Designing a minibinder for a bacterial DUF6922 protein

The binder covers a mostly helical surface of a bacterial DUF6922 domain-containing protein, where aromatic and aliphatic side chains lie among several arginines and beside a short loop.

Target sequence: MTRLISQAVNSSMELPDYVTVLFWDYDVSALVWERHRDLIIQRVLASGTWEAVRWLRGRLGDDALRSWLLQHEGRGLSRRQLRFWQLILDLPAQQVAAWLAQPARQIWEGRVQP

Starting minibinder, 74 residues: SEEEKEIERIGENIFNKIERLIEENKNDKDKLKAVLELIEEIGDIFGIPLPEEKIEELAEKVKKRIKELEEANQ

All structures and binding changes described here are computed predictions, not experimental observations. Each mutant carries substitutions in the binder and is compared with the reference, the best design so far.

1. Problem: Binder Glu6 lies against target Trp50 and forms a salt bridge with target Arg54, while the backbone of binder Asp44 hydrogen-bonds to target Arg80. Could E6K/D44E boost binding? Solution: No, predicted binding falls sharply. The mutant cannot be placed reliably on the target. Repulsion between the new lysine and target Arg54 is plausible, though either substitution could be responsible.

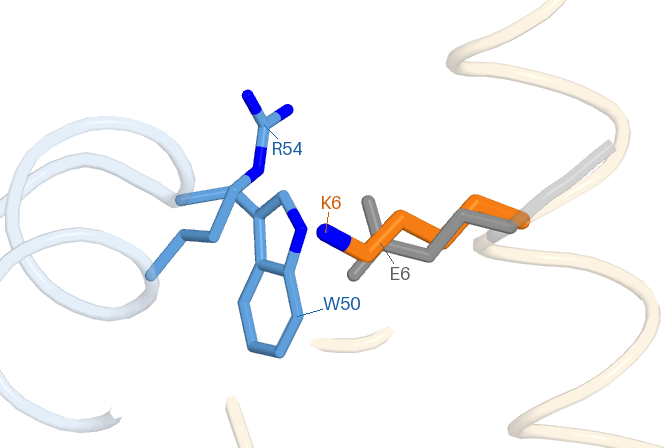
E6K is overlaid on the reference pose near target Trp50 and Arg54, with the old side chain gray, the new one orange and target residues blue. Here and below, any dashes link polar atoms that lie close in one sampled model; the text goes by what most predictions agree on, which may be fewer bonds.

2. Problem: Binder Lys17 hydrogen-bonds to the backbone of target Leu87 and Ile88 and pairs with target Asp90, while binder Glu6 meets target Trp50 and Arg54. Does E6L/K17N compromise binding? Solution: Yes, modelled binding is badly compromised. No dependable complex emerges, but neither new side chain is charged, so the loss of salt bridges may contribute.

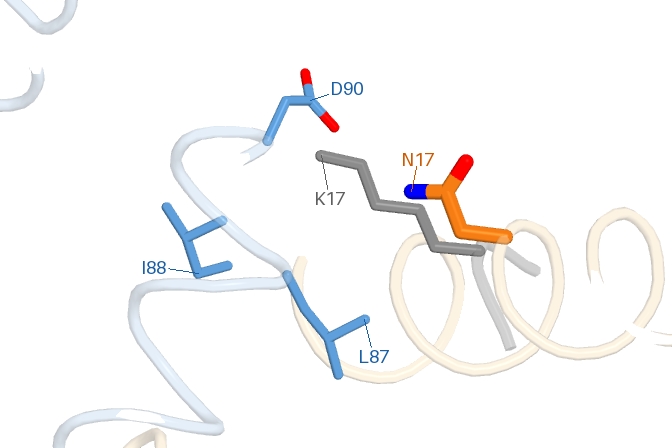
K17N is overlaid on the reference pose beside target Leu87, Ile88 and Asp90.

3. Problem: Ile14, in the binder's first helix, touches target Phe84, and Phe46, in the binder's loop, nestles among target Trp50, Val53, Phe84 and Trp85. Judge I14R/F46W: does binding drop? Solution: Yes, it is predicted to drop steeply. There is no trustworthy structure to inspect, but a charge on a hydrophobic patch and a larger ring could both be hard to accommodate.

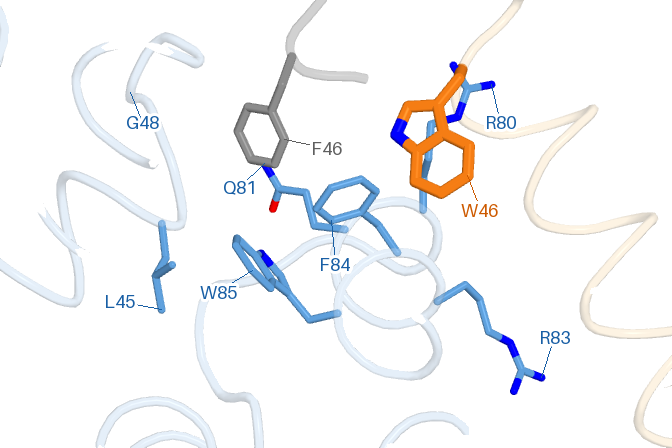
F46W is overlaid on the reference pose near target Gln81, Phe84 and Trp85.

4. Problem: Glu3, early in the binder's first helix, only grazes target Trp50 and Arg54, while binder Phe46 makes nonpolar contacts around target Val53 and Trp85. Is E3L/F46N enhancing, neutral or detrimental for affinity? Solution: Enhancing, by prediction, and this mutant becomes the reference. Binder Leu3 rests on target Trp50, Glu51 and Arg54. Binder Asn46 still touches target Val53 and hydrogen-bonds to target Trp85 and the backbone of target Val44, Leu45, Gly48 and Trp50. Binder Ile7 also reaches target Trp50, although binder Asp44 loses its bond to target Arg80. The seemingly greasy pocket offers polar groups that an amide can satisfy and a phenyl ring cannot. This may explain the gain, but the leucine could share the credit.

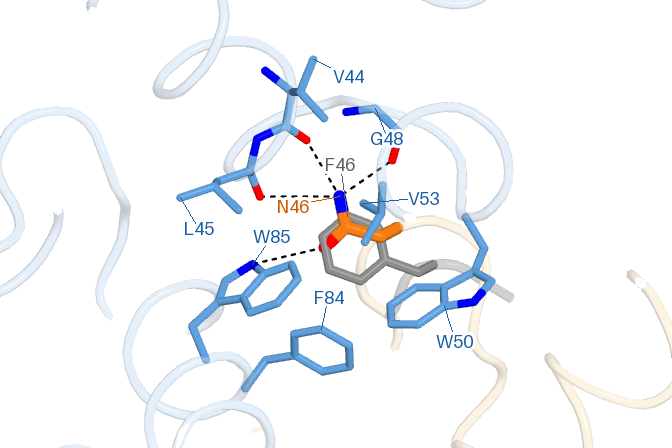
F46N is shown among target Val44, Leu45, Gly48, Trp50 and Trp85.

5. Problem: In the binder's loop, Ile42 contacts target Arg83 and Phe84, and Asn46 holds its hydrogen-bond network. Is I42F/N46S worth synthesizing for tighter binding? Solution: No, it is expected to bind worse. Binder Ser46 keeps the bonds to target Gly48 and Trp50 but not those to target Val44, Leu45 and Trp85. Binder Phe42 leans on target Arg83 and Leu87, and binder Ile14 leaves target Phe84. Serine is probably too short to span the pocket.

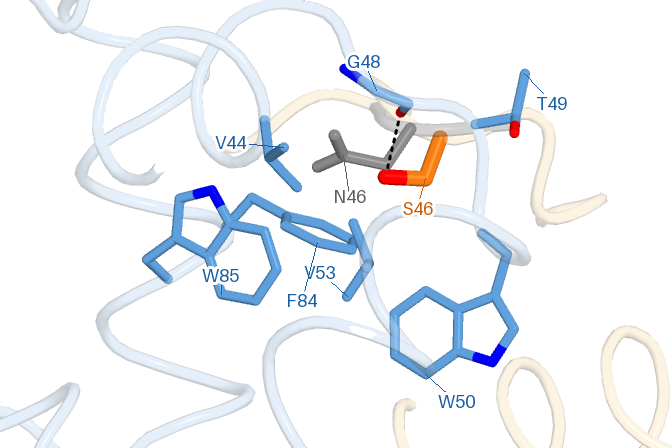
N46S is shown with target Val44, Gly48, Trp50 and Trp85.

6. Problem: Binder Glu6 hydrogen-bonds to target Trp50 and pairs with target Arg54, while Glu37, in the binder's second helix, pairs with target Arg83. Could E6S/E37N boost binding? Solution: No, computed binding is far weaker. Binder Ser6 retains the hydrogen bond, but both salt bridges vanish, as does the bond from binder Asn46 to target Trp85. Neutral side chains likely complement these arginines less well than acids do.

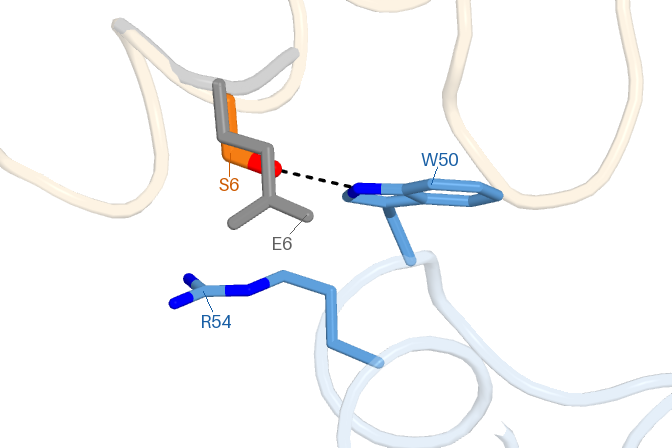
E6S is shown beside target Trp50 and Arg54.

7. Problem: Glu41, in the binder's second helix, forms salt bridges with target Arg79 and Arg83, while binder Gly43 scarcely reaches target Arg80. Does E41D/G43E compromise binding? Solution: No, predicted binding is about the same, and the reference stays. Binder Asp41 keeps the bridges and sits snugly against those arginines, and binder Glu43 pairs with target Arg80. An added salt bridge need not bring a net gain, perhaps because the charges must shed water to meet.

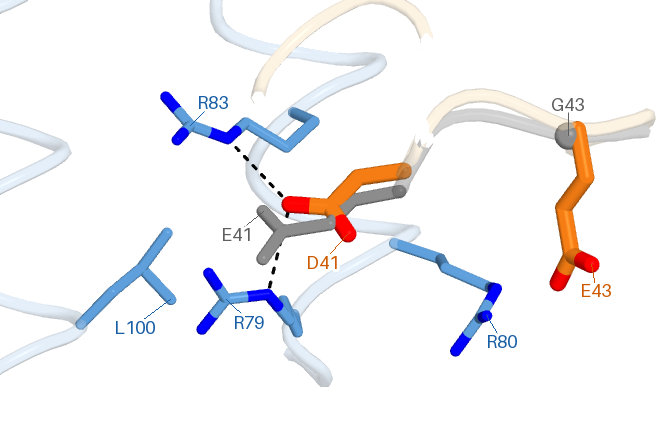
E41D/G43E is shown with target Arg79, Arg80 and Arg83.

8. Problem: Ile18, in the binder's first helix, rests on target Leu87, and Gly43, in its loop, lies near target Arg80. Judge I18L/G43T: does binding drop? Solution: Yes, modelled binding drops a long way. Both positions keep similar contacts, yet binder Ile42 leaves target Arg83, and binder Asn46 loses its bonds to target Val44 and Trp85. Threonine may distort a loop shape that glycine adopts easily, though the leucine cannot be ruled out.

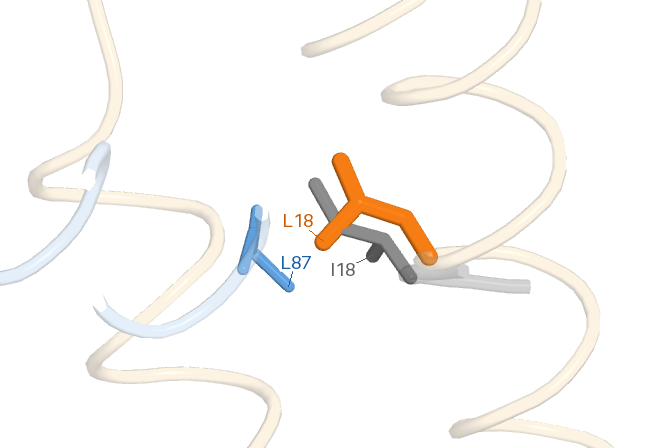
I18L is shown next to target Leu87.

9. Problem: Binder Leu21 only brushes target Leu87, whereas Leu38, in the binder's second helix, sits against target Arg83 and Leu87. How would you classify L21W/L38Q: enhancing, neutral or detrimental? Solution: Strongly detrimental to predicted affinity. The binding geometry is uncertain, but glutamine may suit the nonpolar contact poorly, or tryptophan may crowd the helices.

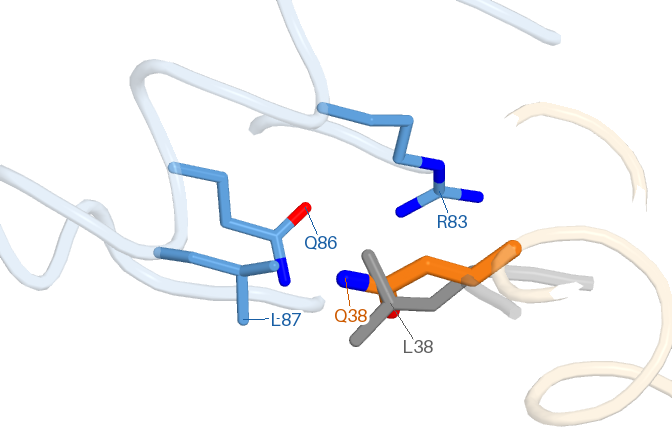
L38Q is shown near target Arg83, Gln86 and Leu87.

10. Problem: Binder Gly43 hardly meets target Arg80, and Glu68, in the binder's third helix, has no lasting target contact. Is G43E/E68K worth making for tighter binding? Solution: No, it is expected to bind far worse. Binder Glu43 again pairs with target Arg80, but binder Ile42 and Ile45 lose their packing against target Arg83 and Arg80, respectively. Binder Lys68 stays off the interface. Since G43E is tolerated alongside E41D, the contacts do not fully explain this loss.

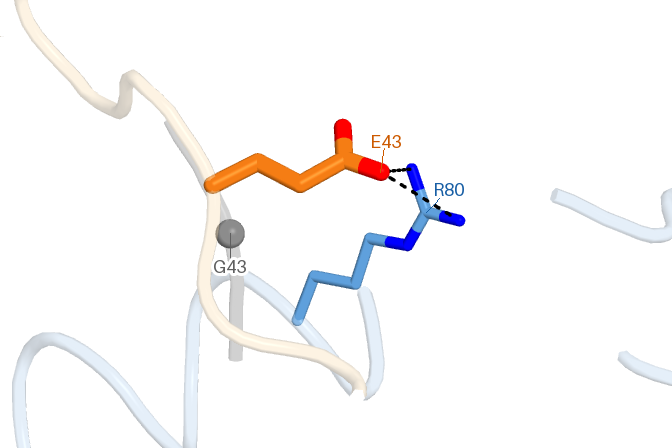
G43E is shown beside target Arg80.

11. Problem: Binder Lys17 engages target Leu87 and Asp90, and binder Asn46 bonds to the backbone lining its pocket. Could K17I/N46Y boost binding? Solution: No, predicted binding is greatly reduced. Binder Ile17 keeps only nonpolar contact with target Leu87. Binder Tyr46 packs broadly and bonds to target Leu45, Trp50 and Trp85, but not to target Val44 or Gly48. Binder Glu6, Ile18 and Glu37 also lose interactions, suggesting that the ring may shift how the binder sits.

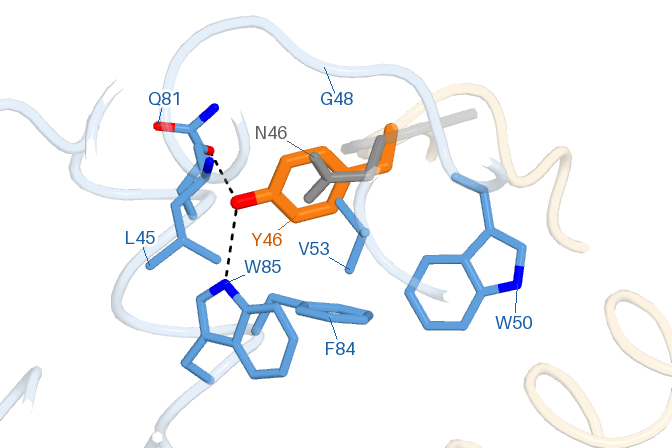
N46Y is shown among target Leu45, Trp50, Phe84 and Trp85.

12. Problem: Binder Glu41 pairs with target Arg79 and Arg83, while binder Asp44 now only skims target Arg80. Does E41K/D44E compromise binding? Solution: Yes, severely, according to the prediction. No convincing bound arrangement is found. A positive charge facing the arginines is a likely cause, although its effect is not isolated.

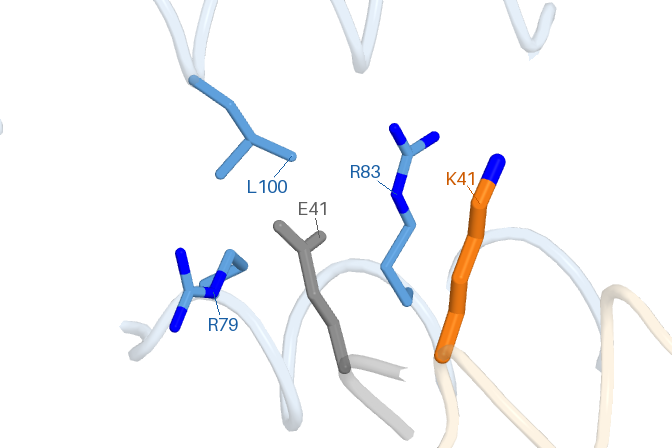
E41K is shown with target Arg79, Arg83 and Leu100.

13. Problem: Binder Ile18 touches target Leu87, and binder Asn46 bonds to target Trp85 and nearby backbone. Judge I18V/N46W: does binding drop? Solution: Yes, computed binding drops. Binder Val18 still reaches target Leu87. Binder Trp46 presses against the pocket's aromatic rings but hydrogen-bonds only to target Gly48. Binder Ile10 gains contact with target Phe84, while binder Leu3, Glu6 and Ile14 lose interactions. Extra packing apparently fails to replace the amide's network.

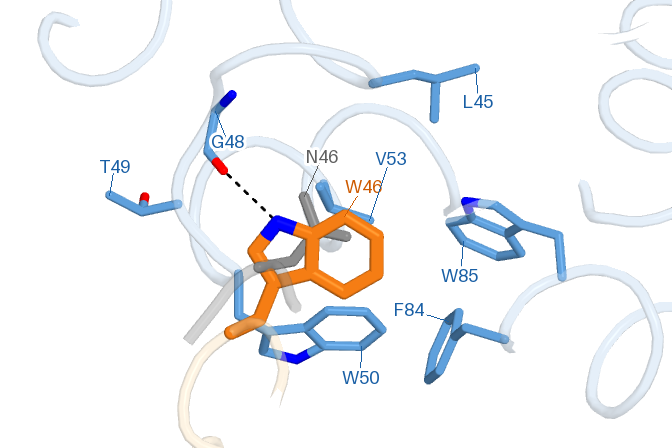
N46W is shown among target Gly48, Trp50, Phe84 and Trp85.

14. Problem: Binder Lys17 bonds to target Leu87 and Asp90, and binder Glu41 to target Arg79 and Arg83. Is K17V/E41D enhancing, neutral or detrimental? Solution: Roughly neutral for predicted affinity, so the reference is kept. Binder Val17 gives up the polar contacts and is nearly out of reach of target Leu87, while binder Asp41 packs and pairs with both arginines. Either the lysine is dispensable or the aspartate offsets its loss.

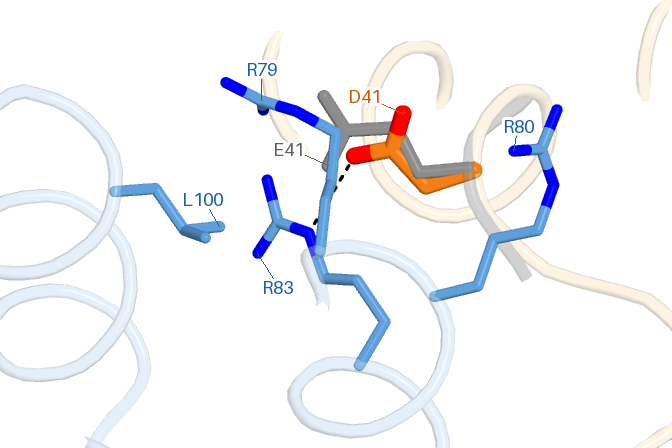
E41D is shown near target Arg79, Arg80 and Arg83.

15. Problem: Binder Asp44 has little contact with target Arg80, while binder Asn46 is bonded into its pocket. Is D44E/N46W worth synthesizing for tighter binding? Solution: No, it is predicted to bind much worse. Binder Glu44 adds no firm contact, and binder Trp46 again trades most of the hydrogen bonds for packing. Binder Ile10 and Leu38 gain contacts, but binder Glu6 loses its bond to target Trp50, and binder Ile14 leaves target Ile88. The bulky ring probably contributes, though the contacts do not explain why the loss exceeds that of I18V/N46W.

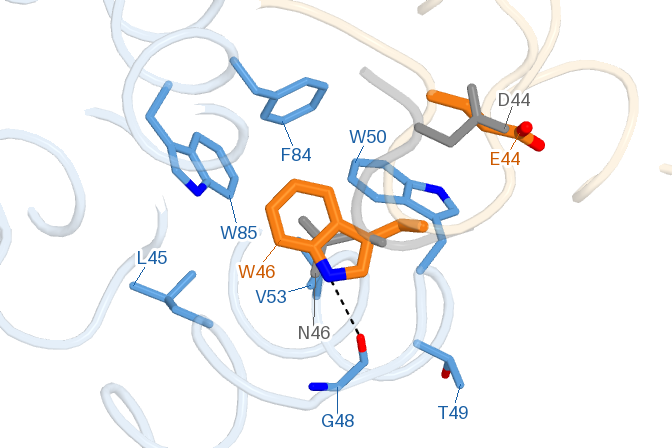
D44E/N46W is shown with target Gly48, Trp50, Phe84 and Trp85.

16. Problem: Binder Lys17 contacts target Leu87 and Asp90, and Ile48, in the binder's loop, lies against target Trp50 and Phe84. Could K17F/I48V boost binding? Solution: No, expected binding is far poorer. The mutant has no reliable docked position. Valine may cover the aromatic patch less fully, or phenylalanine may fit badly in the lysine's place.

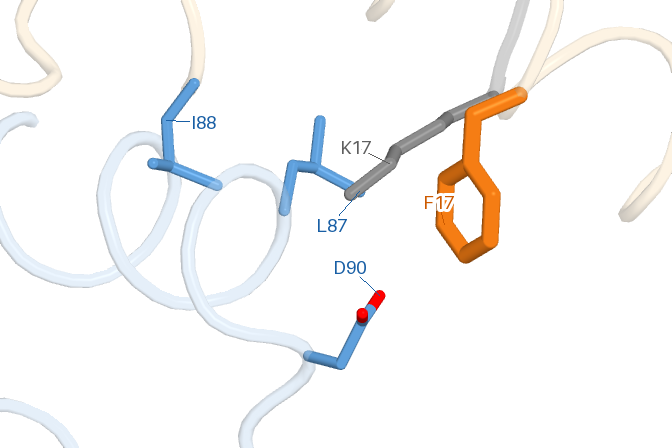
K17F is overlaid on the reference pose beside target Leu87, Ile88 and Asp90.

17. Problem: Ile10, in the binder's first helix, rests on target Trp50, and binder Glu41 pairs with target Arg79 and Arg83. Does I10T/E41D compromise binding? Solution: It doesn't; predicted binding strengthens, and this mutant becomes the reference. Binder Thr10 still touches target Trp50, and binder Asp41 adds packing to its salt bridges, although binder Ile42 loses contact with target Arg83 and Phe84. The shorter acid may fit the arginines better, but the other E41D mutants only hold level, so neither substitution can take sole credit.

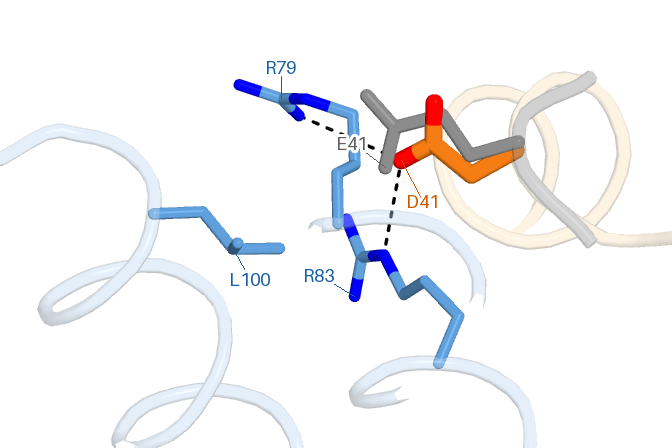
E41D is shown with target Arg79, Arg83 and Leu100.

The best design overall carries E3L/I10T/E41D/F46N and is predicted to bind far better than the start.

Final sequence: SELEKEIERTGENIFNKIERLIEENKNDKDKLKAVLELIEDIGDINGIPLPEEKIEELAEKVKKRIKELEEANQ

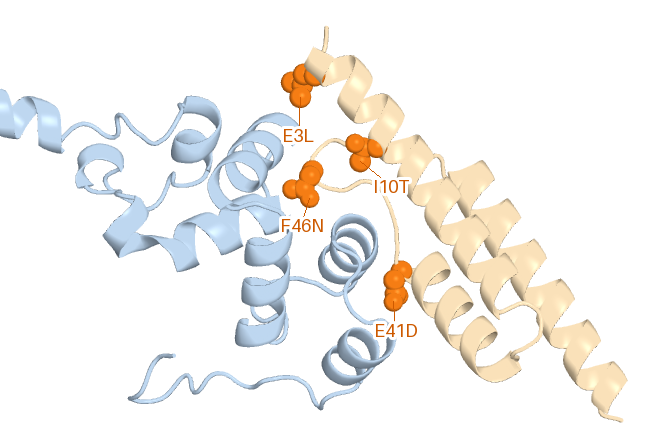
The final complex shows the target in pale blue and the binder in pale orange, with the E3L/I10T/E41D/F46N side chains as orange spheres.

For this target, the predictions favor asparagine at binder position 46, where a compact amide can bond to the pocket's backbone and to target Trp85. They also favor acids facing the arginines: binder Glu6 at target Arg54, binder Glu37 at target Arg83, and binder Asp41 at target Arg79 and Arg83. Aliphatic side chains at binder positions 3, 7, 14, 18, 38, 45 and 48 cover target Trp50, Phe84 and Leu87, with threonine sufficient at position 10. Binder Lys17 pairs with target Asp90, though valine is tolerated there alongside E41D.

The predictions argue against serine or aromatic rings at binder position 46, against neutralizing or reversing the interface acids, and against polar replacements at positions 14 and 38. Binder Gly43 and Asp44 are safest left alone, as no mutant changing them improves. Because every mutant pairs two substitutions, these preferences for single positions remain inferences.